Scientist: The target is UPF0235 protein HOP23_01540, with this sequence: MRTLRSFRFYNLNFVAKIKKTKSKSDGNSGRRGLAKDSFCAWEGDILVLNILGTPSAKQDAIGKPKGHQLKISVTAPPERGKATDHMVRFLAKEFEVSAGDIEVVFGRFNINKQLRIKSPKRLPAVISKHLSQESVV

The starting nanobody is: EVQLVESGGGLVQPGGSLTLSCAASGSISSFAFTAWYRQAPGKKRELVAGIYSGGITFYMDSVKGRFTISRDNAKNSVYLQMNSLRAEDTAVYYCAARLRTETNNFYWGQGTLVTVSS

A model of the two together, with the target as the first chain:
């Protein structure tokens, strides 16, 4: 067995997992708590975001984390998915992707949403700071 | 088991350049996602740059315009070209990668030291 001290600085349970796929369900992350522990995570080359939306706000903005969700406000009203459609366009600009690169996994008509963003070319500061702290092992 | 080996670190003057390399062993498969992180003494590790499987790249604001990440599939390697180096870039640089067959694990290299000092 190779010594793992050379690329682990924190604890042995991370070492035990480098040969194992973490238990990750098919994307039902909101119920199981794996994605629930954070408001964003990579899945391959996709950034997954858990969002608490605020429609009819004064401005479009990426806010602060609240638990396992990132607060995002948009000016559009909530009716008929308008707020979600607007949020997708807003986030496409913020992540420097096209709207087609953003999938609404759930919550099109709900303030609790999950989005999948394909290969974002830009990471807003709150997200990049969070991702910098993952897997420090 | 995947191993990542960083190289190319060293001592350089402010304004200088270095190229870091990250080579994978034991597998020819393409990375799904590769990123460079760095950690200065007494500071938290921070994300620097990344490259997705499709070749799209991203950079943190502190390095944008000075650093370039690239990939050579024939050599199964990822590179970080660092130009216009500053003292604040002094850190141990780590390569981290996720294989296409994995969802949550990063594999990490041992790090290579970059020291920017006059």
């Amino acid at each position: 067995m190779r010594t793992l001290r050379s690329f682990r600085f924190y604890n042995l349970n991370f070492v035990a997992k480098i040969k194992k796929t973490k238990s990750k369900s098919d994307g039902n992350s909101g119920r199981r708590g794996l994605a629930k522990d954070s408001f964003c995570a990579w899945e391959g080359d996709i950034l997954v975001l858990n969002i608490l939306g605020t429609p009819s706000a004064k401005q479009d903005a990426i806010g602060k984390p609240k638990g396992h969700q990132l607060k995002i406000s948009v000016t559009a009203p909530p009716e008929r998915g308008k707020a979600t459609d607007h949020m997708v366009r807003f986030l496409a600009k913020e992540f420097e992707v096209s709207a087609g690169d953003i999938e609404v996994v759930f919550g099109r008509f709900n303030i609790n949403k999950q989005l999948r963003i394909k290969s974002p070319k830009r990471l807003p500061a709150v997200i990049s700071k969070h991702l910098s702290q993952e897997s420090v092992v | 088991e995947v191993q990542l080996v960083e190289s190319g670190g060293g001592l350089v003057q402010p304004g200088g350049s270095l190229t870091l390399s990250c080579a994978a062993s034991g597998s020819i498969s393409s990375f799904a996602f590769t990123a460079w992180y760095r950690q200065a003494p007494g500071k938290k590790r921070e994300l620097v740059a990344g490259i997705y499987s499709g070749g799209i790249t991203f950079y943190m604001d502190s390095v944008k315009g000075r650093f370039t990440i690239s990939r050579d599939n024939a050599k199964n390697s990822v590179y970080l070209q660092m130009n216009s180096l500053r003292a604040e870039d002094t850190a141990v640089y780590y390569c981290a990668a996720r294989l296409r067959t994995e969802t949550n694990n990063f594999y990490w290299g041992q790090g290579t030291l970059v020291t920017v000092s006059s």

All structures and binding outcomes here come from computation, and none is measured.

Which direction does predicted binding move with Asn105Thr in the binder, numbering sequentially along the chain?

Colleague: It stays about flat. In CDR3, Asn105 has no steady partner, while threonine rests against target Val137 without evident benefit. The starting design remains the template, the best design so far, on which each round builds.

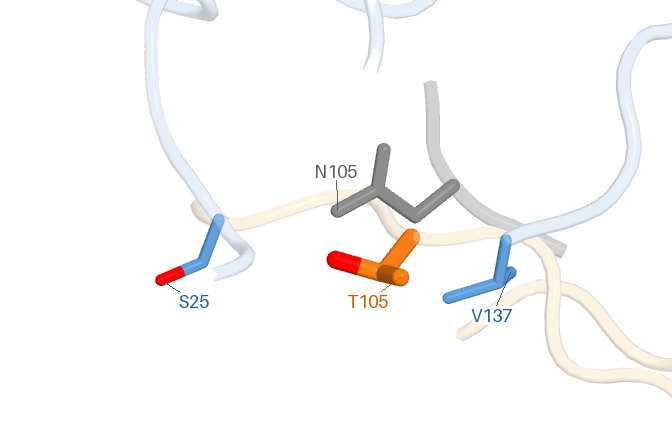
Asn105Thr is shown with target Ser25 and Val137, with the old side chain gray, the new one orange and target residues blue. Here and below, any dashes link polar atoms that lie close in one sampled model; the text counts only contacts that most of the models share.

Scientist: Does Tyr52Val retain, exceed or fall short of the template's binding?

Colleague: It is predicted to fall far short. Tyr52 in CDR2 nestles against target Trp42, Asp45, Ser119 and Pro120 and hydrogen-bonds to the Pro120 backbone. With valine, the binder cannot be placed reliably, probably because this short side chain lacks both the ring and the hydroxyl.

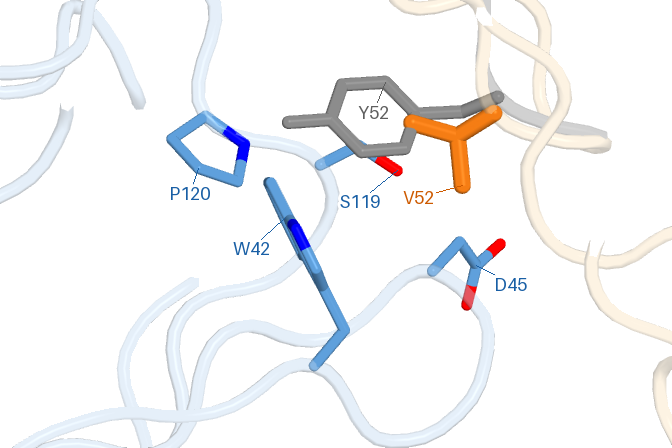
Tyr52Val is overlaid on the earlier pose with target Trp42, Asp45, Ser119 and Pro120.

Scientist: After Glu102His, how well does this binder bind?

Colleague: Better than before, by prediction, so this becomes the template. Neither residue at this CDR3 position steadily touches the target, but the pose shifts and binder framework Arg45 gains a backbone hydrogen bond to target Gln133. The benefit seems indirect.

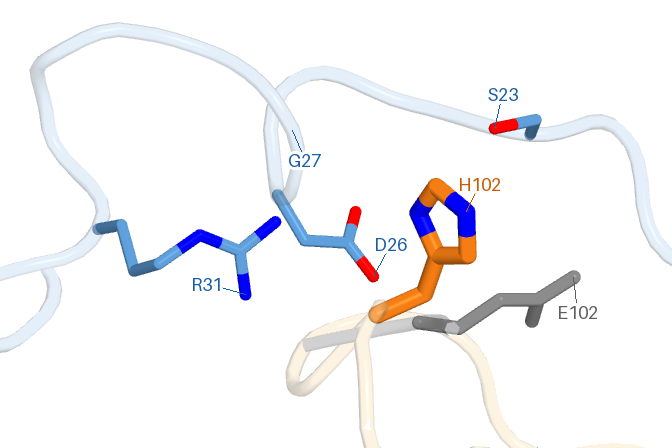
Glu102His is shown with target Ser23, Asp26, Gly27 and Arg31.

Scientist: Is binding preserved with Asn105Leu?

Colleague: Yes, predicted binding is essentially preserved. Neither side chain has a lasting target contact. The pose moves and binder Arg45 loses a hydrogen bond to the backbone of target Glu134, apparently at little cost. The template stays.

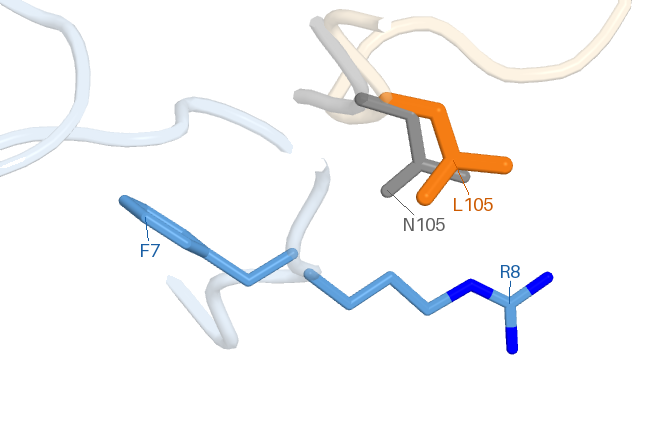
Asn105Leu is shown with target Phe7 and Arg8.

Scientist: Gain, loss or no change from Phe33Leu + Phe58Asn + His102Glu?

Colleague: A large predicted loss, with no dependable bound arrangement. In the template, Phe33 in CDR1 leans on target Trp42, and Phe58 in CDR2 covers target Trp42, Lys121 and Leu123. A small, polar asparagine may cover that greasy surface poorly, but the helpful His102 is also undone, so no single mutation takes the blame.

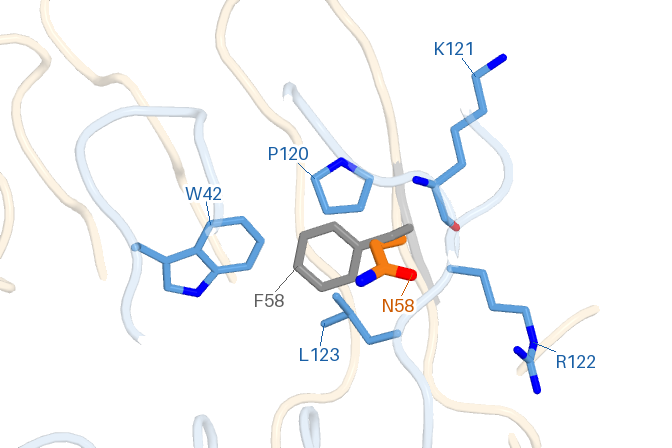
Phe58Asn is overlaid on the earlier pose with target Trp42, Lys121 and Leu123.

Scientist: I'm curious whether Arg100Val leaves the target bound more firmly than the template does.

Colleague: Yes, more firmly in the prediction, and it is carried forward. Arg100 in CDR3 only grazes target Gly44, and valine has no steady contact. As the pose shifts, binder Ser53 gains hydrogen bonds to target Asp45, and binder Arg98 bonds to the backbone of target Trp42, while binder Ala32 leaves target Gly44. Removing a long, charged side chain may let its neighbours settle differently.

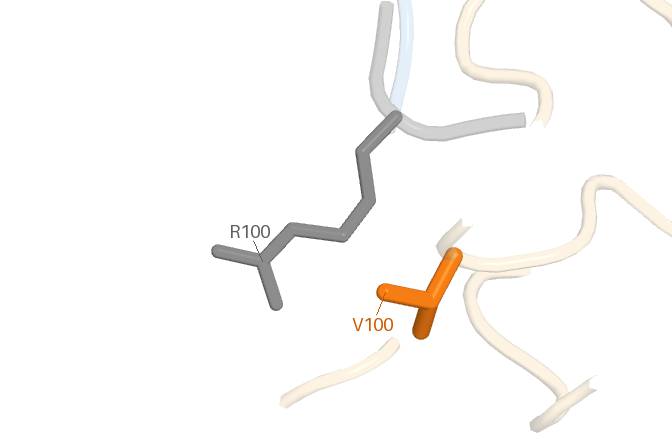
Arg100Val is shown with no target residue close enough to draw.

Scientist: Which direction does binding move with Arg98Lys?

Colleague: Downward, as modelled. Arg98 in CDR3 lies against target Trp42 and Gly44 and hydrogen-bonds to the Trp42 backbone, whereas lysine keeps only the Trp42 packing. Binder Ser53 also loses its bonds to target Asp45, and binder Phe58 leaves target Trp42. New contacts, including a salt bridge from binder Asp61 to target Arg122, do not compensate. Positive charge alone seems insufficient here.

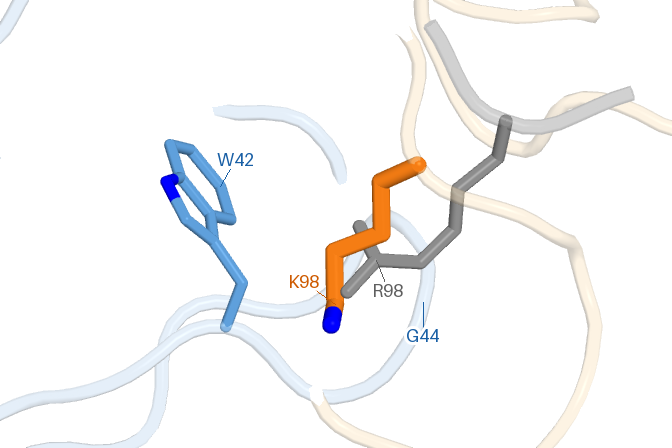
Arg98Lys is shown with target Trp42 and Gly44.

Scientist: Does Ser53Gly + Gly54Ser + Ile56Met retain, exceed or fall short of the template's binding?

Colleague: It falls far short in the prediction, and its placement is uncertain. In the template's CDR2, Ser53 hydrogen-bonds to target Asp45, Gly54 brushes that same residue, and Ile56 rests on target Lys121. Moving the flexible glycine could reshape the loop beside binder Tyr52, though the mutations' effects cannot be separated.

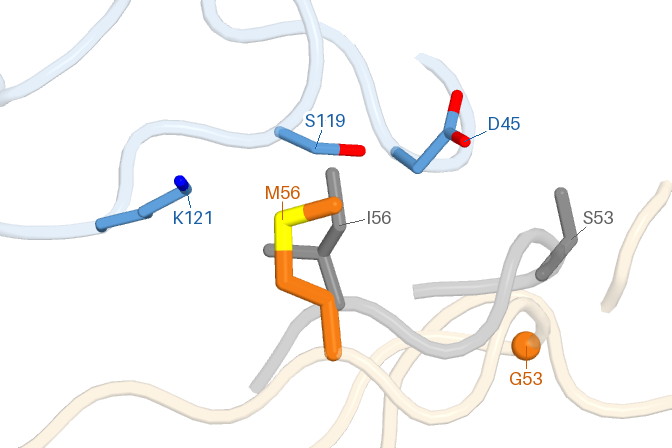
Ile56Met and Ser53Gly are shown with target Asp45, Ser119 and Lys121.

Scientist: After Tyr52Ile + Arg98Trp + Phe106Ile, how well does it bind?

Colleague: It is expected to bind far less well, and no convincing complex emerges. Binder Tyr52 and Arg98 both contact target Trp42 and bond to the target backbone, while Phe106 in CDR3 has no steady partner. Given the result with Tyr52Val, losing the tyrosine is a plausible contributor.

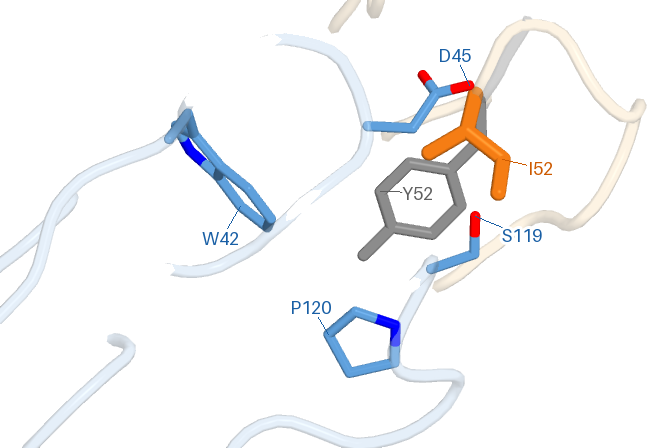
Tyr52Ile is overlaid on the earlier pose with target Trp42, Asp45, Ser119 and Pro120.

Scientist: Is binding preserved with Phe106Met?

Colleague: No, predicted binding is reduced. Neither residue steadily touches the target, so direct contacts do not explain it. In the shifted pose, binder Arg98 loses its bond to the backbone of target Trp42. That may outweigh additions such as a salt bridge from binder Lys64 to target Glu96.

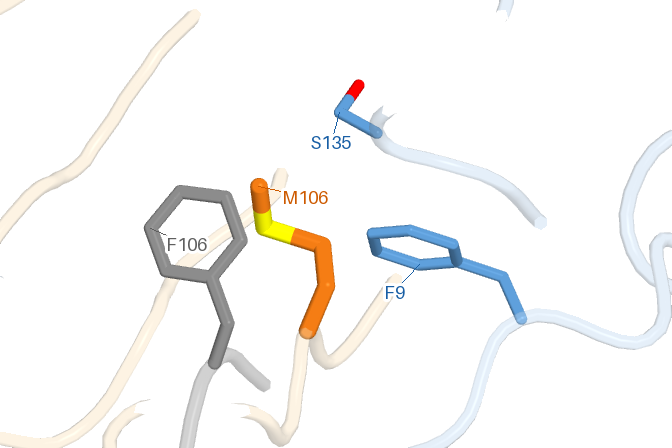
Phe106Met is shown with target Phe9 and Ser135.

Scientist: Gain, loss or no change from Gly54Asp + Arg98Ser + Phe106Leu?

Colleague: A large computed loss, leaving no trustworthy pose. Serine is probably too short to replace binder Arg98 against target Trp42 and Gly44, and the new aspartate could repel target Asp45, which the glycine skims. The binder also loses its Phe106 ring. Any of these could contribute.

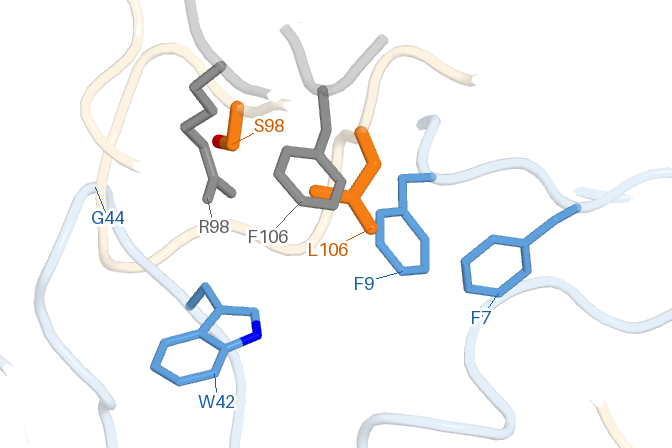
Arg98Ser and Phe106Leu are overlaid on the earlier pose with target Phe7, Phe9, Trp42 and Gly44.

Scientist: Does Arg98Trp alone leave the target bound more firmly?

Colleague: No, less firmly, according to the prediction. Tryptophan spreads across target Trp42, Glu43 and Gly44 in a shifted pose, but lacks arginine's hydrogen bond to the Trp42 backbone. Together with the lysine result, this suggests that neither bulk nor charge replaces arginine's reach and flat, polar tip.

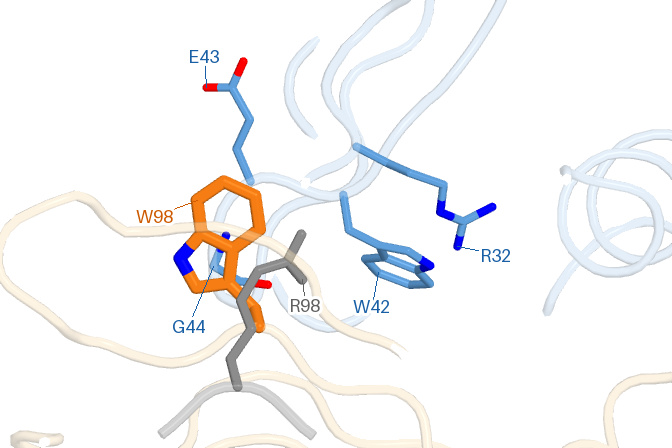
Arg98Trp is shown with target Arg32, Trp42, Glu43 and Gly44.

Scientist: Which direction does binding move with Phe33Ile + Phe58Asn + Val100Arg?

Colleague: Sharply downward in the prediction, with no reliable placement. The binder gives up the Phe33 and Phe58 rings against target Trp42 and reverses the favourable Arg100Val. Phe58Asn again accompanies a large loss, but is again mixed with other mutations.

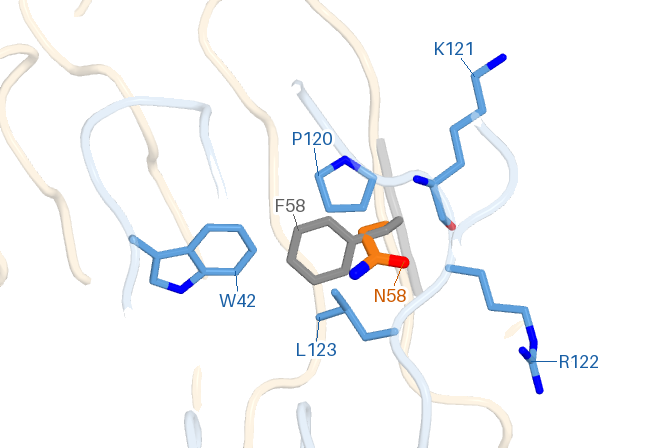
Phe58Asn is overlaid on the earlier pose with target Trp42 and Pro120 through Leu123.

Scientist: Does Ile56Ser retain, exceed or fall short of the template's binding?

Colleague: Its modelled binding falls short. Isoleucine sits against target Lys121, while serine only skims target Ser119 and Lys121 as the pose moves. Lysine has a long hydrocarbon stem, and reduced packing there may explain the drop.

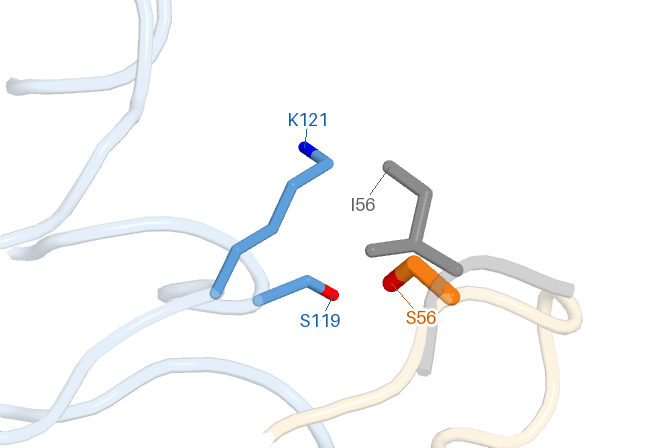
Ile56Ser is shown with target Ser119 and Lys121.

Scientist: After Phe33Leu + Ile56Ser + Asn105Ser, how well does it bind?

Colleague: It is predicted to bind better, and all three mutations enter the template. Binder Leu33 keeps the contact with target Trp42, binder Ser56 now sits properly against target Lys121, and binder Ser105 hydrogen-bonds to target Asn11, where asparagine has no steady partner. The shifted pose brings binder Ala32 against target Gly44 and Asp45, although binder Ser53 and Arg98 lose their hydrogen bonds to target Asp45 and Trp42, respectively. Since Ile56Ser alone is unfavourable, its companions seem to offset or alter its effect, but neither can be credited individually.

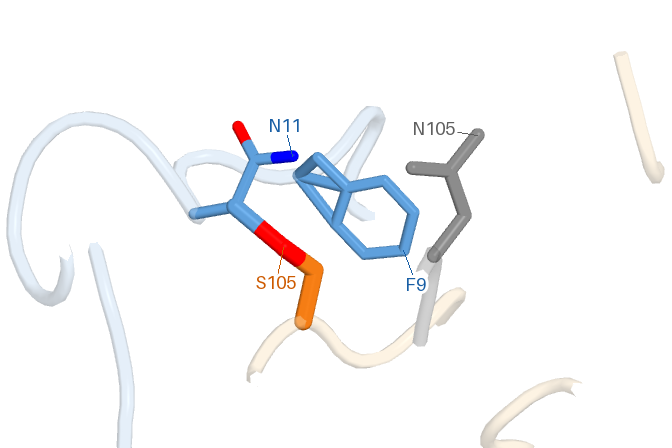
Asn105Ser is shown with target Phe9 and Asn11.

Scientist: Is binding preserved with Tyr52Met?

Colleague: No, it is predicted to be greatly reduced, with no credible docking position. Methionine is long and hydrophobic, but presumably cannot reproduce the ring's fit among target Trp42, Asp45, Ser119 and Pro120. It also has no hydroxyl to offer the Pro120 backbone.

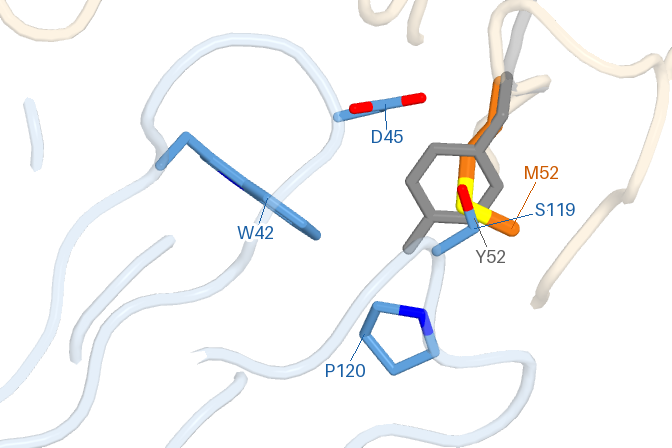
Tyr52Met is overlaid on the earlier pose with target Trp42, Asp45, Ser119 and Pro120.

Scientist: Gain, loss or no change from Ala32Asp + Ser56Asp + Phe106Tyr?

Colleague: A large predicted loss, and the bound arrangement is unclear. In the template, Ala32 in CDR1 touches target Gly44 and Asp45, Ser56 meets target Lys121, and Phe106 now rests on target Trp42. An aspartate beside target Asp45 could be repelled, and burying new polar groups can be costly, but the cause is not isolated.

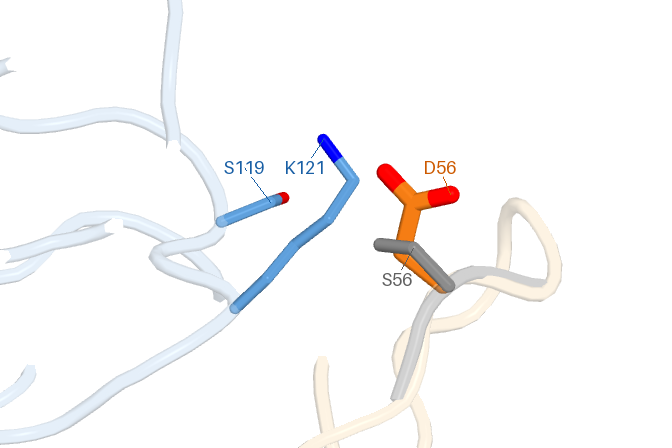
Ser56Asp is overlaid on the earlier pose with target Ser119 and Lys121.

Scientist: Which design comes out best overall?

Colleague: The one carrying Phe33Leu + Ile56Ser + Arg100Val + Glu102His + Asn105Ser. It is predicted to bind far better than the start, with a confidently modelled interface.

Its sequence is: EVQLVESGGGLVQPGGSLTLSCAASGSISSFALTAWYRQAPGKKRELVAGIYSGGSTFYMDSVKGRFTISRDNAKNSVYLQMNSLRAEDTAVYYCAARLVTHTNSFYWGQGTLVTVSS

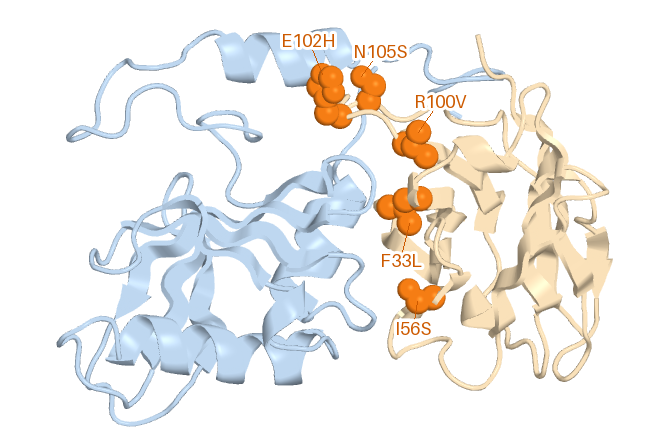
The final complex shows the target in pale blue and the binder in pale orange, with side chains that differ from the start as orange spheres.

Scientist: What does this target want from a binder?

Colleague: The predictions favour surrounding target Trp42, here with binder Leu33, Tyr52, Phe58, Arg98 and Phe106. The clearest preference is tyrosine at 52, which combines ring packing with a bond to the backbone of target Pro120. Arginine at 98 beats lysine and tryptophan, though its backbone bond appears dispensable: the final design lacks it and has a salt bridge to target Glu134. Phenylalanine beats methionine at 106, and position 33 accommodates leucine or phenylalanine. Keeping the ring at 58 looks prudent, on evidence from combined mutations only.

Around that core, the predictions favour valine over arginine at binder position 100 and histidine over glutamate at 102, apparently indirectly. Serines at 56 and 105 are favoured in combination with Leu33. The binder's framework also takes part, with Arg45 and Leu47 making backbone hydrogen bonds to target Gln133 and Ser132, although no mutation tests them.

The predictions argue against aliphatic side chains at binder position 52 and against Ile56Ser on its own. More tentatively, they disfavour moving the CDR2 glycine from 54 to 53 or placing acidic residues beside target Asp45.